# Changes to a minibinder against a Chitinophaga DUF1579 protein

The target was a DUF1579 domain-containing protein from Chitinophaga, possibly just one domain of it.

Target sequence: MRKLPLFMLLFAGLCTTAHAQQPVKKLPADFIHYFAGYYNGTGTFASGKPITATAEFHIAMDSCWLTYDHYDQPPNQYKAHSLWGVEANGDIIALVFDNFGGHRQFKGKFSAEGLVLNNAFPDKNGNKRYEHFIYRQLPEGPLKMSYEVSQDSIHWRMVDTLHLTRNKK

The site consisted of strands and neighboring loops, with a mixture of aromatic, polar and charged side chains. The binder was a 67-residue miniprotein.

Starting design: SDYAWYKIPRKTAERIAEALEKIADGDDEAAAEILEGIDPEDVRQALFLYWKMGLDPEEVFEELVED

In silico complex, binder last:
Amino acid sequence: MRKLPLFMLLFAGLCTTAHAQQPVKKLPADFIHYFAGYYNGTGTFASGKPITATAEFHIAMDSCWLTYDHYDQPPNQYKAHSLWGVEANGDIIALVFDNFGGHRQFKGKFSAEGLVLNNAFPDKNGNKRYEHFIYRQLPEGPLKMSYEVSQDSIHWRMVDTLHLTRNKK
Amino acid sequence: SDYAWYKIPRKTAERIAEALEKIADGDDEAAAEILEGIDPEDVRQALFLYWKMGLDPEEVFEELVED
Repeated sequence: MRKLPLFMLLFAGLCTTAHAQQPVKKLPADFIHYFAGYYNGTGTFASGKPITATAEFHIAMDSCWLTYDHYDQPPNQYKAHSLWGVEANGDIIALVFDNFGGHRQFKGKFSAEGLVLNNAFPDKNGNKRYEHFIYRQLPEGPLKMSYEVSQDSIHWRMVDTLHLTRNKK
Repeated sequence: SDYAWYKIPRKTAERIAEALEKIADGDDEAAAEILEGIDPEDVRQALFLYWKMGLDPEEVFEELVED
């Protein structure tokens, strides 16, 4: 009886097909450590008017996502809820929902220099508009966020900036 | 500088600025009446300028108006 040779061939074939599976992509630990926490933020609009805000980054869904809640404090009213994840190629994807009633998708790369999240969209008249969020850990400790817009993706205009200081809440 | 993504007719920009004044006064019901029939995308852009950019209602008008 030749059960063993046939059985070994079947196992070899099954092992070969099993190696085709790709693992679920998770956020790298250094990315999570760069952002995770509760923050108090201060900054300004381009006009010079002041901003105070809170930001909270929390790990979710077995490290597949980072939740991000941004709330401006009175008299400002902007609020956003976001999910930051990683694509198979290692790029960061950000899904952003806000109290404007809309949703936006950004993409970017994380590196030692921080994170730049980019989006482009047509306006109501079909003209292409560009936006990005820039996150950069400063040497003195705060996480700096800058939001900028452009009509050509080359010349950028600052909209607002925040210095986010991590706290122990 | 020009922060608006697109411009709108003066009449619409005037109504939006008036509605933002009502919002600033806490009279959301009056604001909703003023905004009735305005394209929701125009209102969304105006709220971006008001809340995210920190412009007051007159500054929002100047950013939005076609000239």

Every structure and binding effect described here was computed, not measured. Each variant was built on the current lead, initially the starting design, and compared with it. All changes were to the binder.

## Variant 1: W51F

W51F was expected to hurt binding. It put a smaller aromatic ring in the binder's third helix. Neither this variant nor the starting design had a reliable placement on the target, so contacts could not explain the difference.

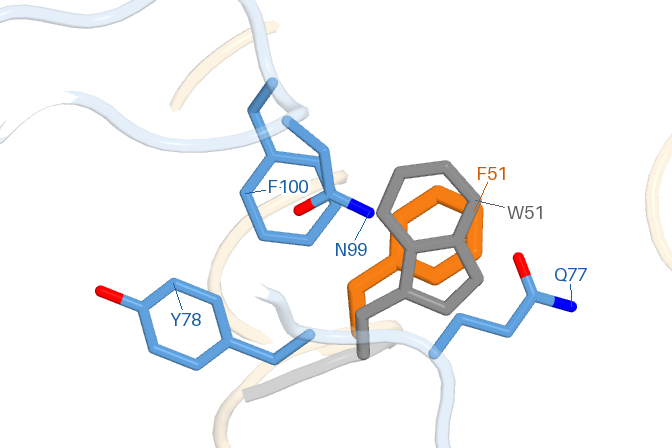
W51F near target Q77, Y78, N99 and F100, with the old side chain gray, the new one orange and target residues blue. Dashes in these pictures mark polar contacts in a single prediction; a bond that most other predictions lack is treated as absent in the text.

## Variant 2: D42E, M53I and D56A

Together, D42E, M53I and D56A gave a poorer predicted binder. They lengthened an acid and introduced a branched side chain in helix 3, and removed a charge from the following loop. The binding mode remained uncertain, leaving the cause open.

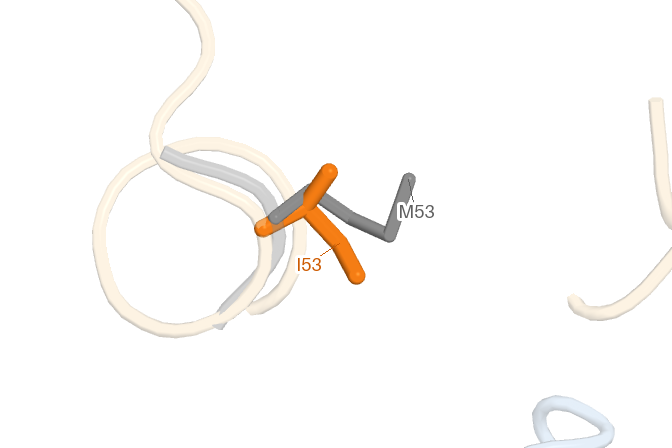
M53I, with the old binder laid onto the new pose and no target residue close enough to draw.

## Variant 3: E41M

E41M was computed to be roughly neutral. Exchanging an acid in helix 3 for flexible, nonpolar methionine produced no dependable pose, and the starting design remained the current lead.

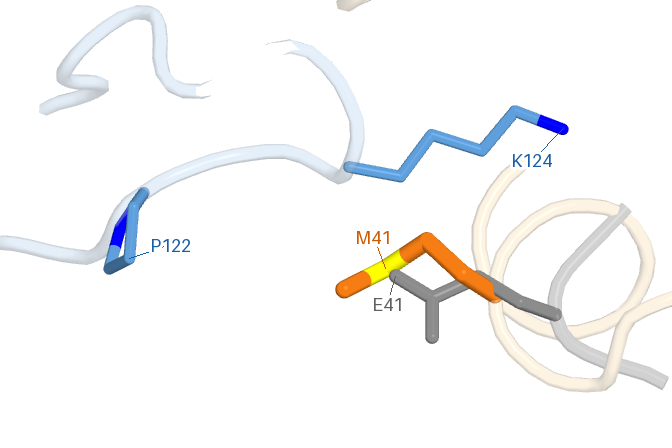
E41M with target P122 and K124.

## Variant 4: D42E and M53I

The pair D42E and M53I was inferior by the score. The decline in variant 2 therefore did not require D56A, but these two changes could not be separated, and there was still no trustworthy interface to inspect.

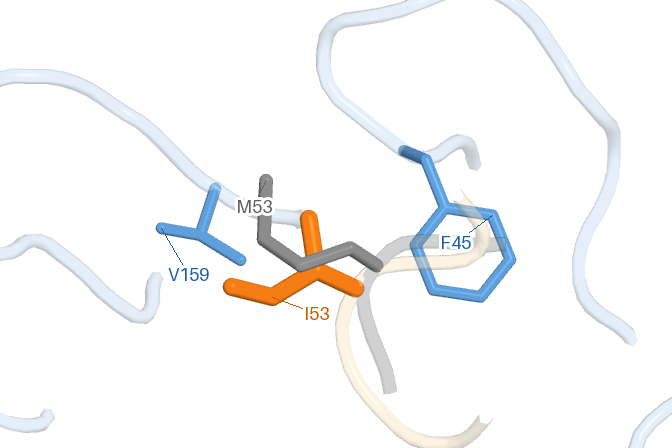
M53I with target F45 and V159.

## Variant 5: E41M and W51F

With E41M and W51F combined, the design was expected to be a stronger binder, and it became the current lead. A well-defined pose appeared, with binder M41 against target K124 and binder F51 against target Q77, Y78 and F100.

Methionine can lie along a lysine's hydrocarbon stem, while phenylalanine suits an aromatic patch. Neither change had helped alone, so the gain apparently needed both.

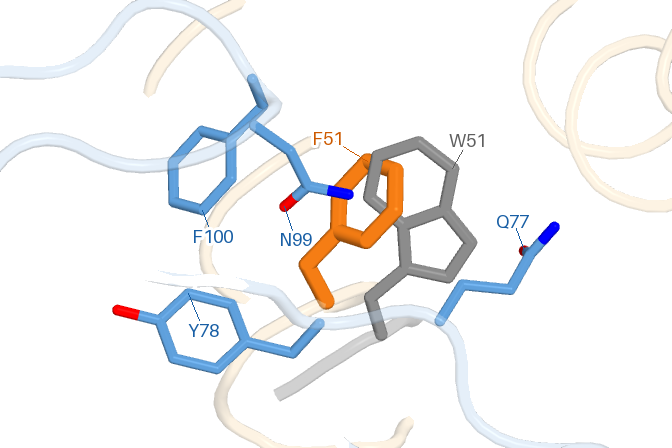
W51F with target Q77, Y78, N99 and F100.

## Variant 6: F51L, G54A and E59R

F51L, G54A and E59R were computed to be highly unfavorable as a set, and the pose became unreliable. Binder F51 had met the aromatic patch, while the backbone of loop residue G54 had hydrogen-bonded to target K49 and E59 in helix 4 had formed a salt bridge with it. Losing the ring, restricting the loop or placing a positive charge near that lysine could each have contributed.

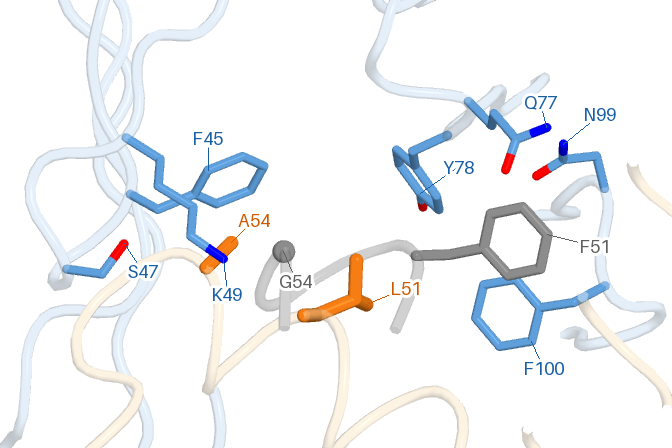
F51L and G54A laid onto the earlier design's pose, with target F45, S47, K49, Q77, Y78, N99 and F100.

## Variant 7: W5F and F51W

W5F with F51W was expected to be a weaker binder. In the current lead, binder loop residue W5 rested against target F121 and R129 and made a backbone hydrogen bond to R129. The variant had no convincing pose. Restoring W51 may have been enough, since variant 3 also lacked one, so the effect of W5F stayed unknown.

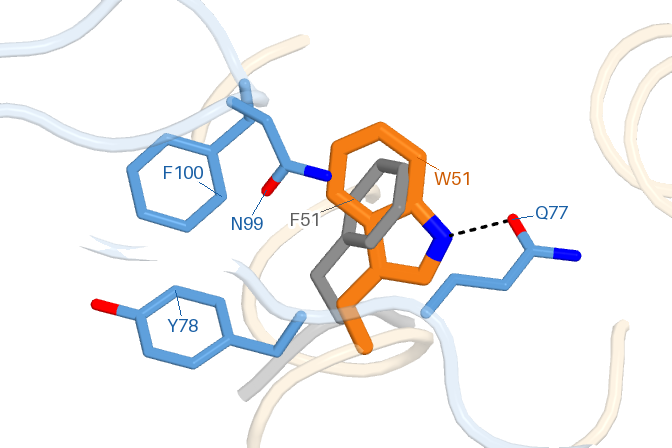
F51W with target Q77, Y78, N99 and F100.

## Variant 8: L47Y

L47Y made a better predicted binder and was carried forward. Both leucine and tyrosine in this helix 3 position contacted target F100, although the ring may have offered a broader surface.

The binder's N-terminal contacts also shifted. Y3 gained packing against target R129, V149 and S150, while D2 lost its backbone hydrogen bond to target R157 and W5 lost its F121 packing and R129 hydrogen bond. The benefit may therefore not have been purely local.

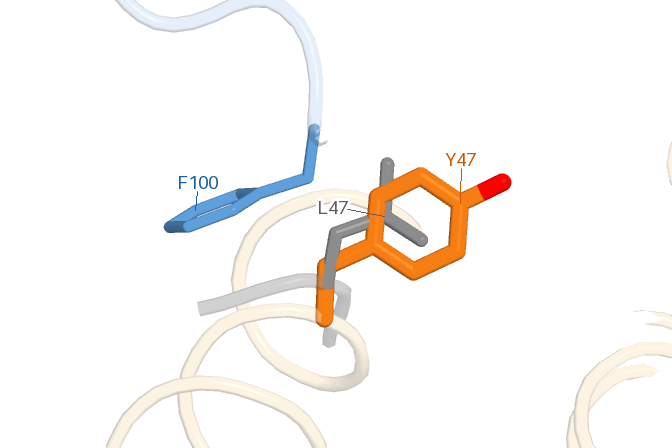
L47Y with target F100.

## Variant 9: Y47K

Y47K was expected to hurt greatly. The binder's tyrosine had leaned on target F100, and with lysine there the complex could not be placed reliably. This version of the binder may have depended on the ring to hold its position.

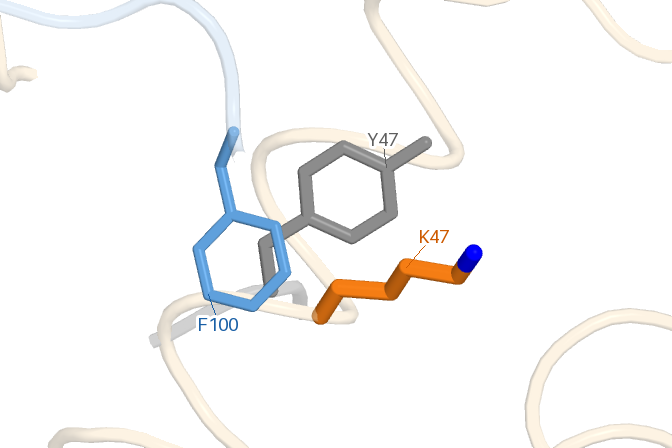
Y47K with target F100.

## Variant 10: Y47K and M53F

Pairing Y47K with M53F gave a much poorer predicted binder, again without a settled pose. Binder M53 had only grazed target F45, R157 and V159. A ring might fill that space better, but here it did not make up for the change at position 47.

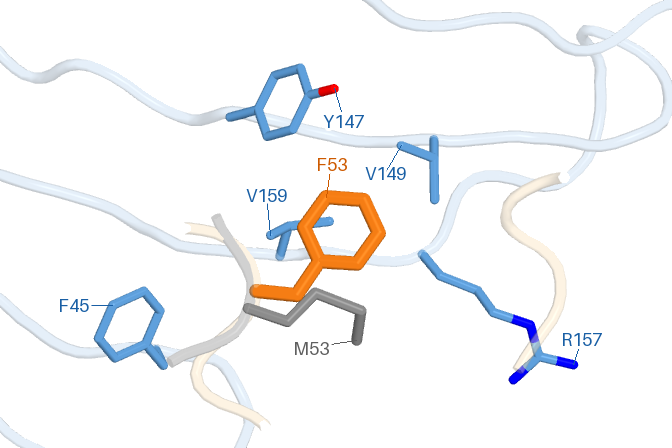
M53F with target F45, Y147, V149, R157 and V159.

## Variant 11: F48L, F51R and M53L

The combination of F48L, F51R and M53L was far inferior by the score. It removed two rings from helix 3, those of F48 against target Y147 and F51 against the Y78 and F100 patch, and shortened the lightly engaged residue 53. No credible pose survived. Lost aromatic packing was a plausible cause, though no single change was isolated.

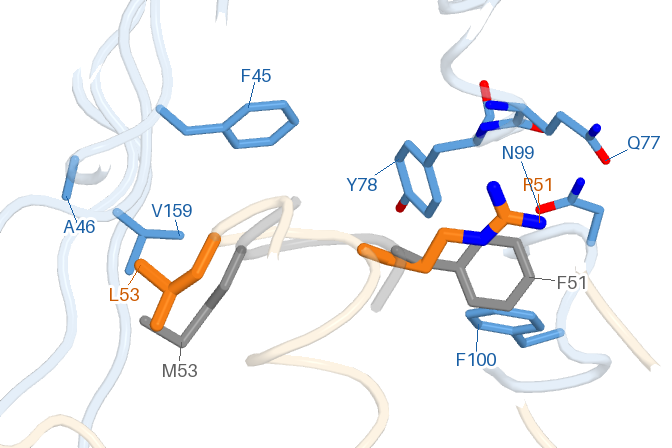
F51R and M53L with target F45, A46, Q77, Y78, N99, F100 and V159.

## Variant 12: A4F

A4F was computed to be unfavorable. In the binder's first strand, A4 had made backbone hydrogen bonds to target R129 and Q151. F4 instead packed against target F121, R129 and V149. Neighboring Y3 gained a backbone bond to R129 but lost its packing there and its backbone bond to target R157. The bulky ring seemed to have displaced the strand from a better alignment.

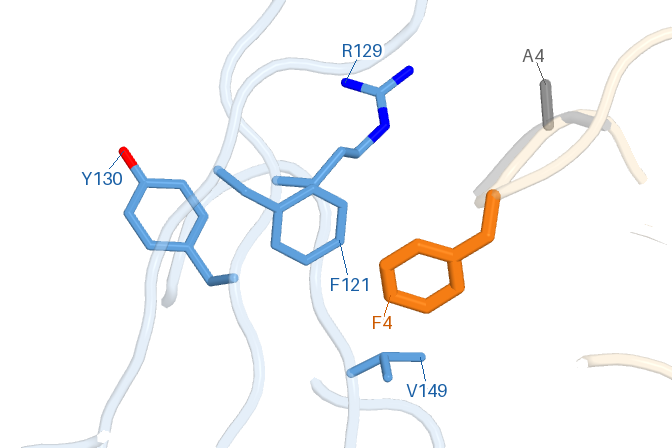
A4F, with the old binder laid onto the new pose, near target F121, R129, Y130 and V149.

## Variant 13: A4D, Y47K and M53F

A4D, Y47K and M53F together were expected to give a much stronger binder, and all three entered the current lead. Binder D4 kept the backbone bonds to target R129 and Q151 and added packing on Q151. K47 still contacted target F100, probably through its stem, and binder F48 now reached F100 too. F53 packed against target R157 and V159, which methionine had merely brushed.

Only A4D distinguished this design from variant 10, so it was decisive in this background, though never tested alone. A short acid might suit the arginine-rich surroundings, but D4 showed no salt bridge, and the contacts did not fully explain so large a reversal.

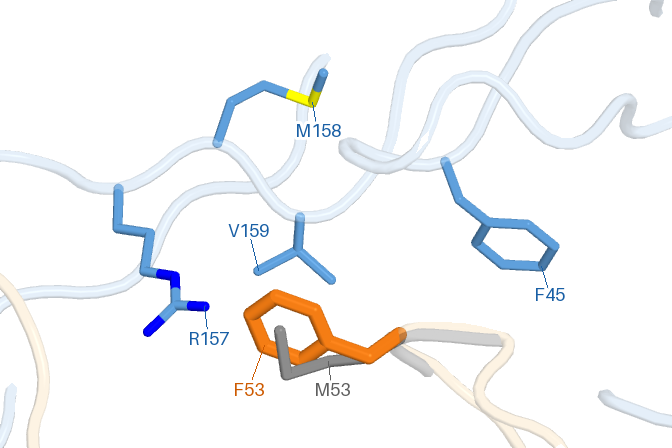
M53F with target F45, R157, M158 and V159.

## Variant 14: D4Q, D42W and R44V

D4Q, D42W and R44V yielded a far weaker predicted binder, whose placement was uncertain. Besides replacing the strand's aspartate, they removed two helix 3 salt bridges, from binder D42 to target K124 and from binder R44 to target D98. R44 had also packed on target F100 and hydrogen-bonded to its backbone. The nonpolar replacements could form neither bridge, but each change's share was unknown.

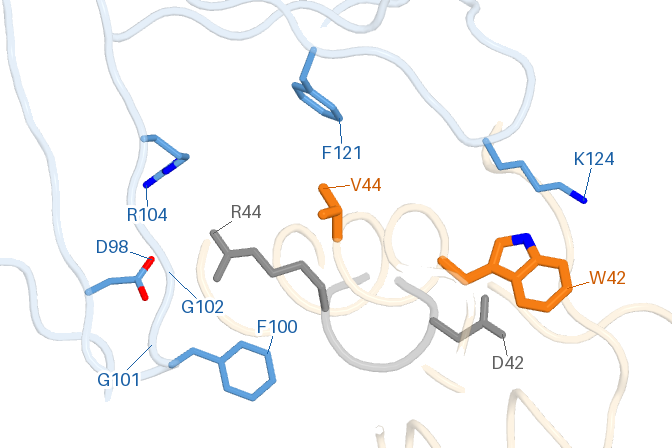
R44V and D42W with target D98, F100, G101, G102, R104, F121 and K124.

## Variant 15: D4E and G54W

D4E plus G54W was expected to hurt. Binder E4 retained the backbone bonds but lost the packing on target Q151. W54 kept the backbone bond to target K49 and packed against F45, K49, P75, N76 and Q77. Elsewhere, binder K52 reached target V159, and binder I23 lost its backbone bond to target Q77. The added packing did not pay off, perhaps because the longer acid fitted less well or the loop needed glycine's flexibility.

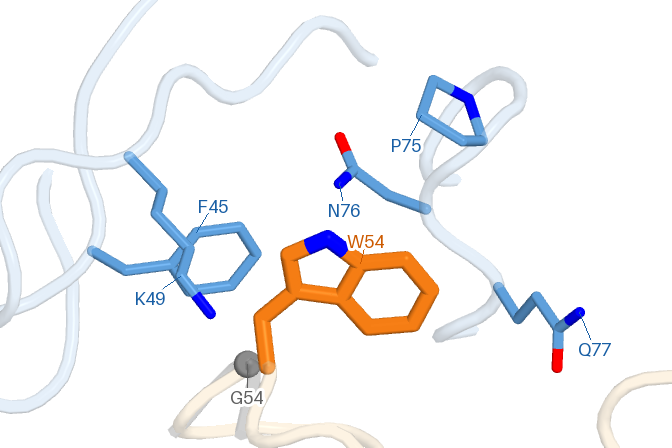
G54W with target F45, K49, P75, N76 and Q77.

## Variant 16: R44Q

R44Q alone was computed to be severely unfavorable, and the pose was no longer dependable. Glutamine can hydrogen-bond, but it is shorter than arginine and has no charge to pair with target D98. The arginine's bonds to D98 and F100 evidently outweighed any repulsion from nearby target R104.

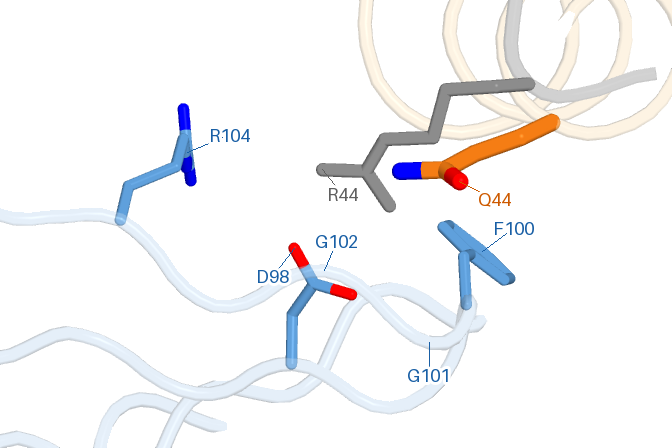
R44Q with target D98, F100, G101, G102 and R104.

## Variant 17: D39E and R44K

D39E with R44K was greatly inferior by the score. Both charges were preserved, yet neither residue held a steady target contact. The salt bridge from binder loop residue D39 to target K124 disappeared, as did all of R44's interactions and the I23 bond to target Q77. Side-chain length and shape seemed to matter as well as charge, although either change could have been responsible.

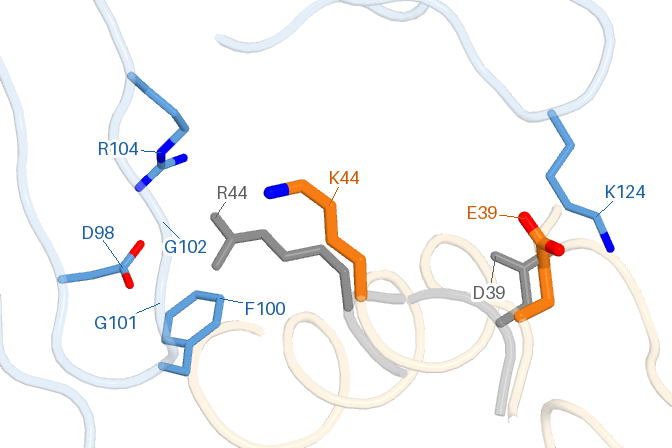
R44K and D39E with target D98, F100, G101, G102, R104 and K124.

## The resulting design

Variant 13 was the best overall, carrying A4D, E41M, L47K, W51F and M53F. It was a far better predicted binder than the start, with a confidently modelled interface.

Final sequence: SDYDWYKIPRKTAERIAEALEKIADGDDEAAAEILEGIDPMDVRQAKFLYFKFGLDPEEVFEELVED

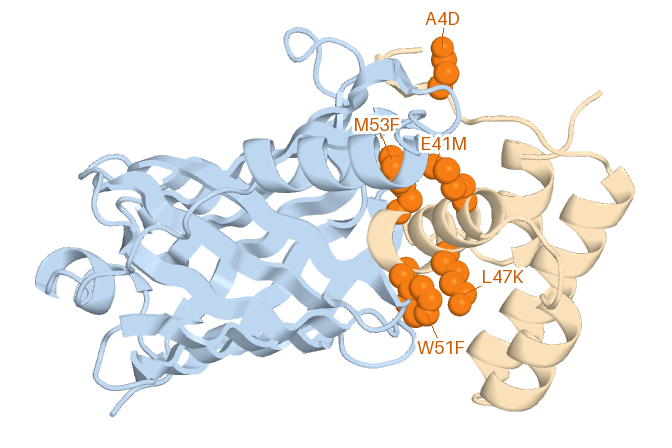
The final complex, with the target pale blue, the binder pale orange and side chains that differ from the start as orange spheres.

## What the target wanted

The predictions favored a helix 3 bearing R44, bridged to target D98, and phenylalanines at 48, 51 and 53 against the surface formed by target Y78, F100, Y147, R157 and V159. Binder Y50 hydrogen-bonded to target Q77, and K52 paired with target D160. Position 47 needed context: tyrosine was preferred to leucine, while lysine was favorable only alongside D4 and F53.

Around that helix, the models favored binder D39, D42 and M41 at target K124, and G54 and E59 at target K49, though most of these were not tested individually. At the N-terminus, binder Y3 and the short D4 made backbone bonds to the target, while Y6 hydrogen-bonded to target D123.

The predictions argued against replacing R44, putting a bulky ring at 4, or stripping the aromatics from helix 3. They also warned against assuming that added packing or a charge-preserving swap would be harmless, and against discarding a change after seeing it in only one background.